# Mutating a nanobody against a Streptomyces helix-turn-helix protein

The target is an HTH araC/xylS-type domain-containing protein from Streptomyces.

Target sequence: MTEHPQPASRSRQGVIEAIRWTEDHLDQKFNVEDLAIRAHVSRKTFQRHFHAVTGSAPLEWLIARRIDLAKHLLETTNLPIRAVARRSGFHGESLFRYHWRRLMGGTPSAWRTHRSKDQQSA

Starting nanobody: QVQLVESGGGSVQAGGSLRLSCAASGRTFGLVLMAWFRQAPGKERENVAVIRLSGGSTYYAESVKGRFTISRDNAKNTVYLQMNSLKPEDTAVYYCAALTLNPIDVTPPEYYLYWGQGTQVTVSS

Every structure and every change in binding described here is a computer prediction, not a measurement.

## Round 1

What happens when the starting nanobody receives F29Y in CDR1 and N102G in CDR3?

Prediction: Computed binding is much weaker. In the parent, F29 rests against target D68, L69 and H72, and N102 grazes target T54. The variant cannot be placed reliably. Glycine may loosen CDR3, but either mutation could be responsible.

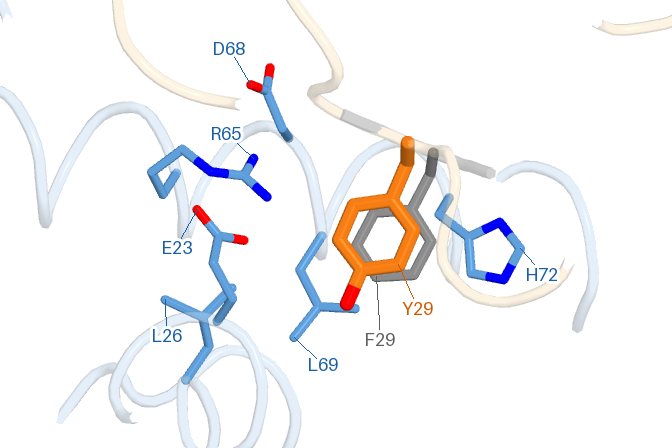
F29Y near target D68, L69 and H72, with the old side chain gray, the new one orange and target residues blue. Dashes in these pictures mark polar contacts in a single prediction; a bond that most other predictions lack is treated as absent in the text.

## Round 2

Does F29Y fare differently alongside L113E in CDR3?

Prediction: This pair also makes predicted binding much weaker. The parent's L113 lies against target R20 and E23. Glutamate could pair with the arginine, but it sacrifices nonpolar surface and may repel target E23. With no dependable pose, that remains an inference.

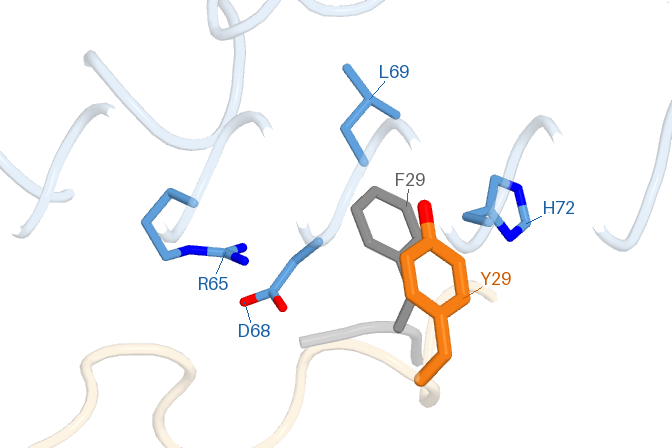
F29Y laid onto the parent's pose, beside target R65, D68, L69 and H72.

## Round 3

And if F29Y comes with L101G in CDR3?

Prediction: Binding is predicted to be stronger, and this variant becomes the parent. Y29 contacts target D68, K71, H72, E75 and W111, and hydrogen-bonds to target E75 and R115, partners well suited to a hydroxyl. G101 gives up leucine's contact with target I19 and only skims target V53 and T54.

Next door, N102 gains a backbone hydrogen bond with target T54, while I104 loses one with target V53. Since F29Y also appears in both earlier rounds, glycine may be helping CDR3 resettle, though neither mutation is tested alone.

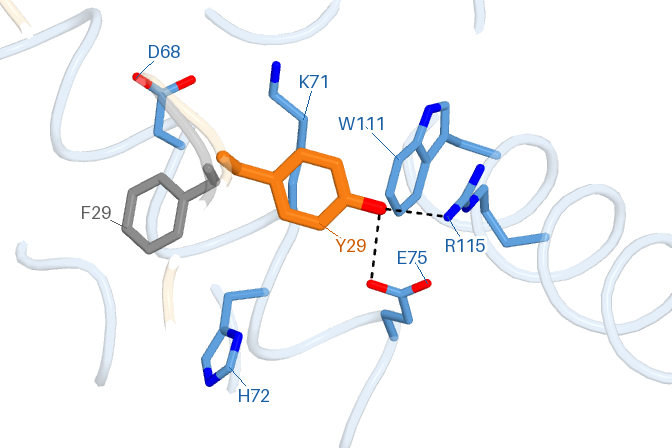
F29Y with the old binder laid onto the new pose, among target D68, K71, H72, E75, W111 and R115.

## Round 4

What follows from the reversal Y29F together with L113M?

Prediction: Modelled binding becomes much weaker. Phenylalanine lacks the hydroxyl available to target E75 and R115, and flexible methionine replaces a branched leucine seated against target I19, R20 and E23. The variant's placement is too uncertain to show which change matters.

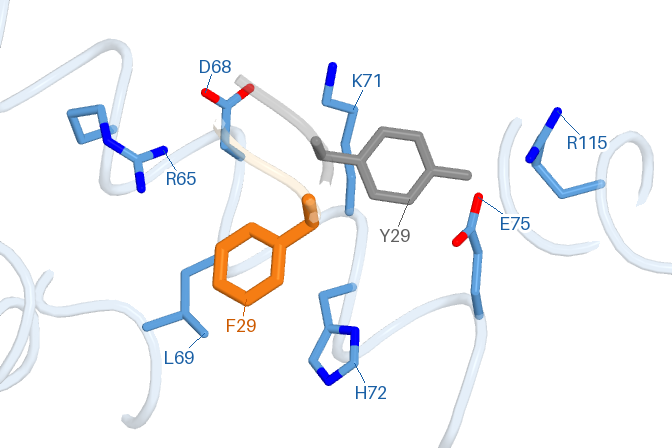
Y29F beside target D68, H72, E75 and R115.

## Round 5

How does CDR3 respond to L99Q with N102G?

Prediction: Much weaker binding is expected. In the parent, L99 has no lasting target contact, while N102 shares a backbone hydrogen bond with target T54. Glycine could still make that bond, so added flexibility is one possible cost, but no trustworthy pose emerges.

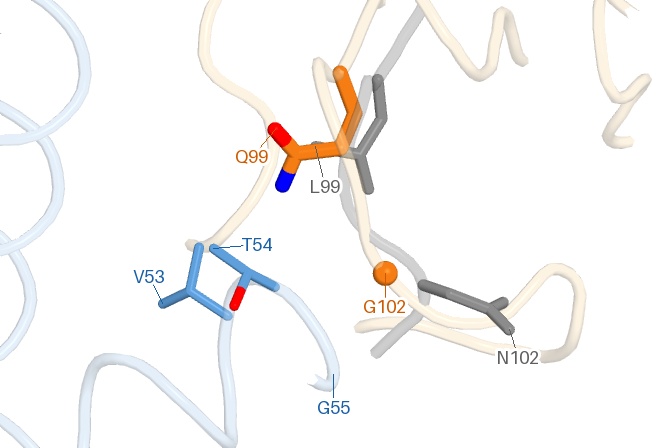
N102G and L99Q near target V53, T54 and G55.

## Round 6

Suppose L99Q is paired with P108R, also in CDR3. Which way does binding move?

Prediction: Computed binding is stronger, so both mutations join F29Y and L101G in the parent. Q99 hydrogen-bonds to the backbone of target V53, something a leucine side chain cannot do. Position 108 makes no persistent contact as either proline or arginine.

The nanobody also shifts. Its R27 leaves target L69 and H72 for the acidic E23 and D24, forming a salt bridge with the latter. Binder Q1 gains a backbone hydrogen bond to target D24, and Y29 leaves target K71. The glutamine offers a plausible explanation, but P108R may contribute by reshaping the loop.

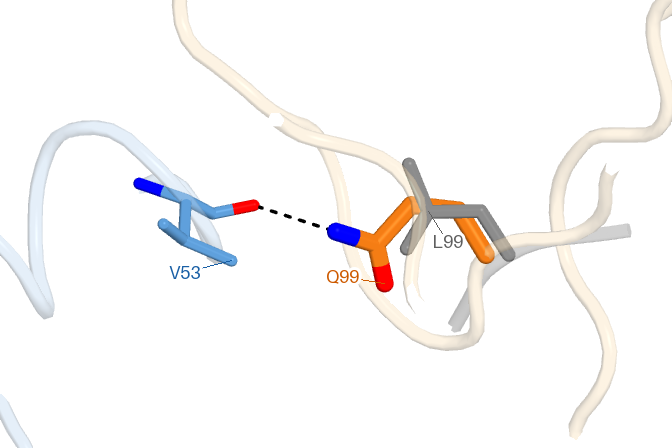
L99Q beside target V53.

## Round 7

What do the binder mutations G55D, in CDR2, and N102G do together?

Prediction: They leave predicted binding much weaker. Binder position 55 has no stable contact before or after, and G102 retains the backbone hydrogen bonds with target T54 and G55. These local contacts do not explain the drop, although elsewhere binder R27 and Y114 lose their bonds to target E23.

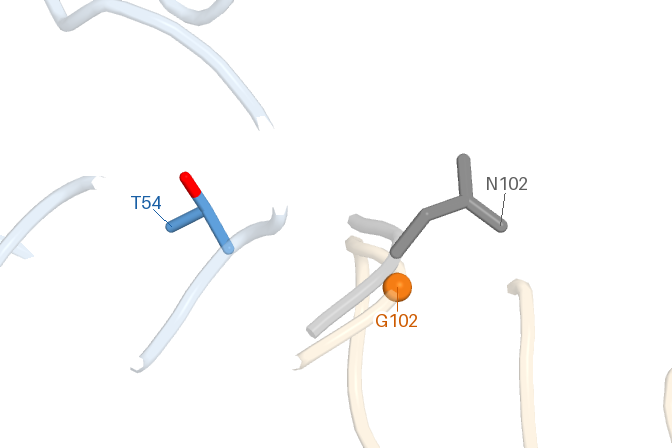
N102G next to target T54.

## Round 8

Within CDR1, what is the effect of Y29F plus G30S?

Prediction: Binding comes out much weaker in the model. F29 covers target D68, L69 and H72 just as Y29 now does. S30 brushes target R65 and D68, where glycine brushes only D68.

Binder E110 gains a salt bridge with target R12, but R27 loses those with target E23 and D24. Small changes in CDR1 may therefore matter through the positioning of a neighbor.

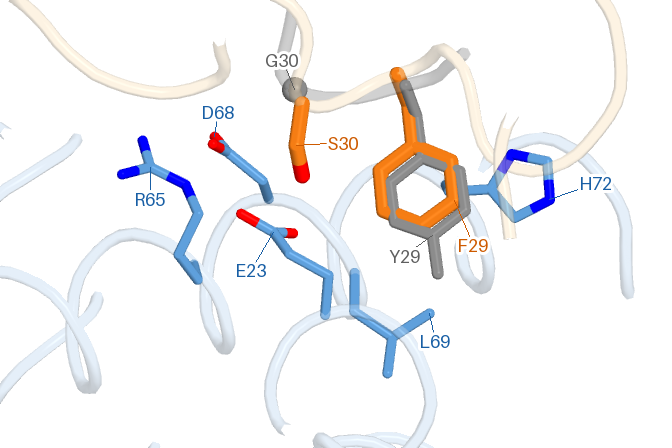
Y29F and G30S with target E23, R65, D68, L69 and H72.

## Round 9

How about I104P and Y111F, both in the binder's CDR3?

Prediction: The expected binding is much weaker. The parent's I104 sits against target H51 and A52, with a backbone hydrogen bond to A52, and its Y111 meets target R12, A52 and V53. Proline removes a backbone NH and restricts the loop, while phenylalanine removes a hydroxyl. Either might explain why the variant finds no clear docking position.

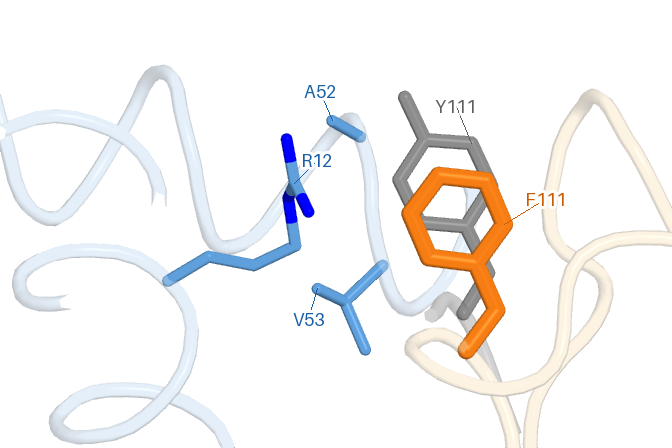
Binder Y111F near target R12, A52 and V53.

## Round 10

What comes of combining Y29H with L113Q?

Prediction: Much weaker binding is computed. Histidine offers a smaller ring to target D68, L69 and H72, and glutamine puts a polar amide where leucine meets target I16 and I19. Poorer nonpolar packing is a reasonable guess, though the new contacts cannot be assigned.

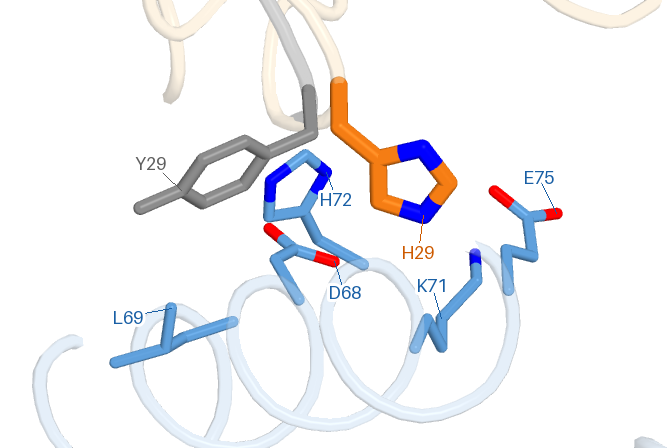
Y29H laid onto the parent's pose, near target D68, L69 and H72.

## Round 11

Where does G30S lead when joined by P103L in CDR3?

Prediction: It leads to weaker modelled binding. P103 nestles against target V53, whereas L103 only grazes target V53 and T54. S30 makes glancing contact with target E23 and R65.

The pose moves, giving binder I104 a backbone hydrogen bond with target V53 but breaking R27's salt bridge with target E23. Proline's rigidity may help hold the parent's arrangement.

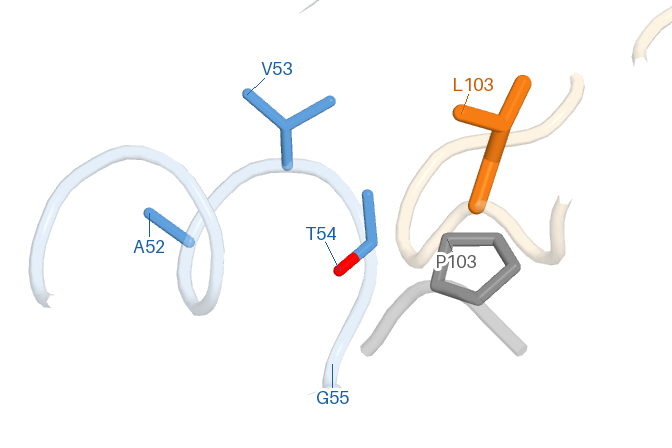
P103L beside target A52, V53, T54 and G55.

## Round 12

What if two aliphatic side chains come in, through Y29L and L113M?

Prediction: Predicted binding is weaker than the parent's. In a shifted pose, L29 meets target K71 and W111 instead of D68, L69 and H72. M113 keeps target I19 but loses target I16 and the backbone hydrogen bond to target R20. Binder R27 moves from target E23 back to L69 and H72, suggesting that the new packing does not repay the lost charge pairing.

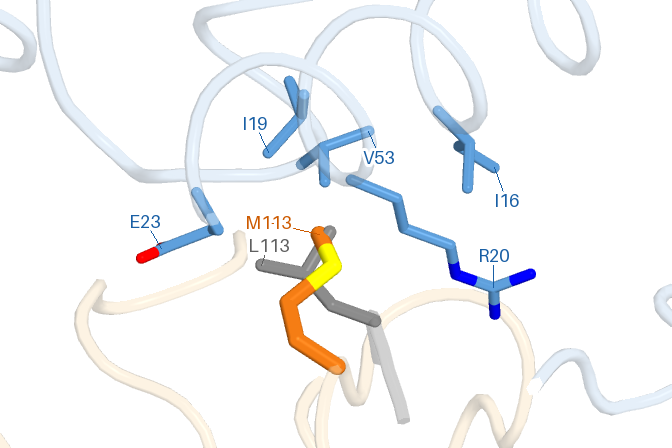
L113M among target I16, I19, R20, E23 and V53.

## Round 13

How does the binder fare with one ring added by G30H and another removed by Y111G?

Prediction: Its computed binding is much weaker. Glycine deletes the side chain that contacts target R12, A52 and V53, and histidine may crowd the spot where G30 approaches target D68. The complex is too uncertain to confirm either idea.

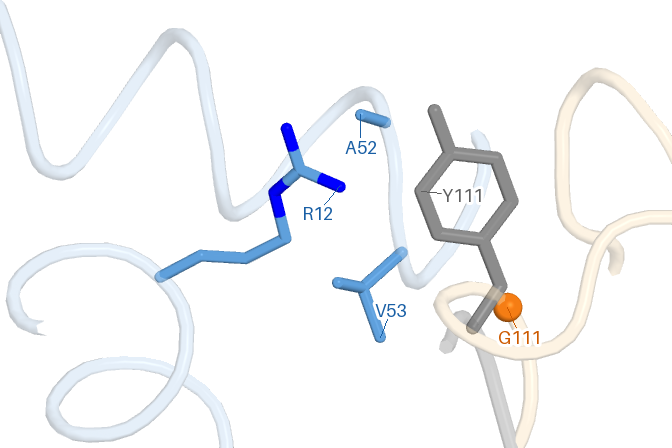
Binder Y111G with target R12, A52 and V53.

## Round 14

What should we expect from Q99T with N102K?

Prediction: The model gives much weaker binding. T99 loses glutamine's hydrogen bond to the target V53 backbone, probably because threonine is shorter. K102 preserves the backbone bonds with target T54 and G55. As in round 8, binder E110 gains a salt bridge with target R12 while R27 loses one with target E23.

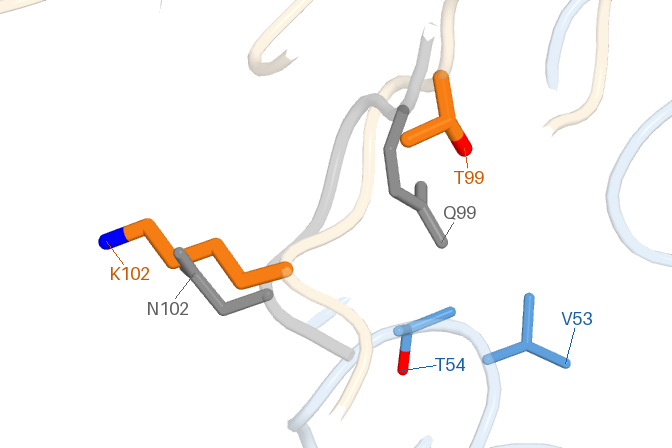
N102K and Q99T near target V53 and T54.

## Round 15

What changes with T100H and L113D in CDR3?

Prediction: Binding is expected to be much weaker. The parent's T100 hydrogen-bonds to target E23 and, through its backbone, to target R65, in a space that may be tight for histidine. Aspartate would put a charge against the nonpolar target I16 and I19. Both are inferences, since the variant has no convincing pose.

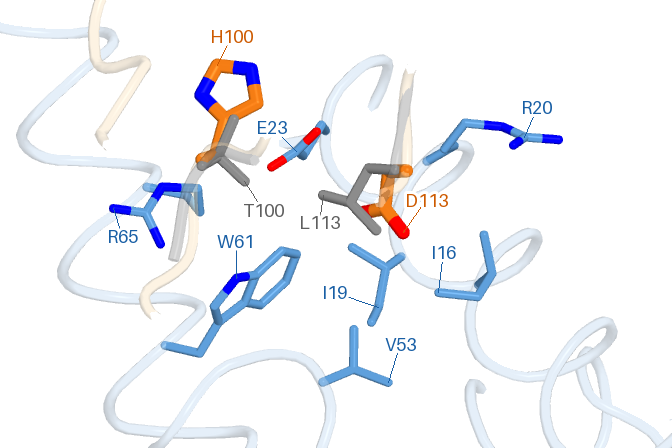
T100H and L113D laid onto the parent's pose, near target I16, I19, R20, E23 and R65.

## What does this target want?

The best design is the one from round 6, carrying F29Y, L99Q, L101G and P108R. Its predicted binding is much stronger than the starting nanobody's, and its interface is modelled with moderate confidence.

Final sequence: QVQLVESGGGSVQAGGSLRLSCAASGRTYGLVLMAWFRQAPGKERENVAVIRLSGGSTYYAESVKGRFTISRDNAKNTVYLQMNSLKPEDTAVYYCAAQTGNPIDVTRPEYYLYWGQGTQVTVSS

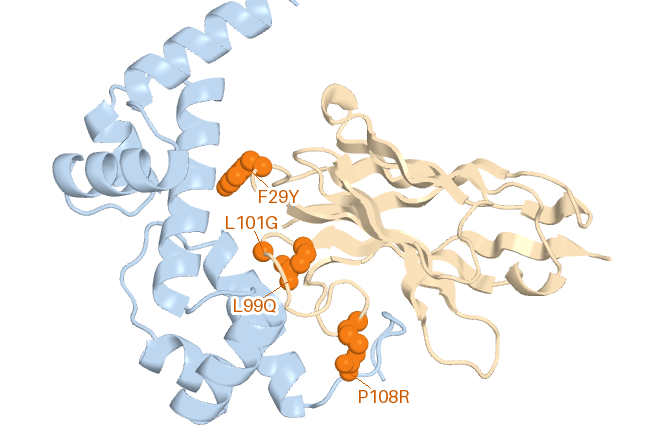
The final complex, with the target pale blue, the binder pale orange and the mutated side chains as orange spheres.

The predictions favor a CDR3 that hydrogen-bonds to the target backbone from A52 to G55, using a long polar side chain at binder position 99 and the backbone at 102 and 104. Around it, they favor P103 and Y111 against target V53, leucine at 113 against target I16 and I19, and a compact T100 by target E23 and R65. In CDR1, they favor tyrosine at 29 on target D68, L69 and H72, with a positive R27 facing target E23 and D24.

They disfavor variants that replace N102, put polar or acidic side chains at 113, enlarge G30, trim Y111 or pull R27 from its acidic partners. Because the mutations come in pairs, each of these single-position preferences remains an inference.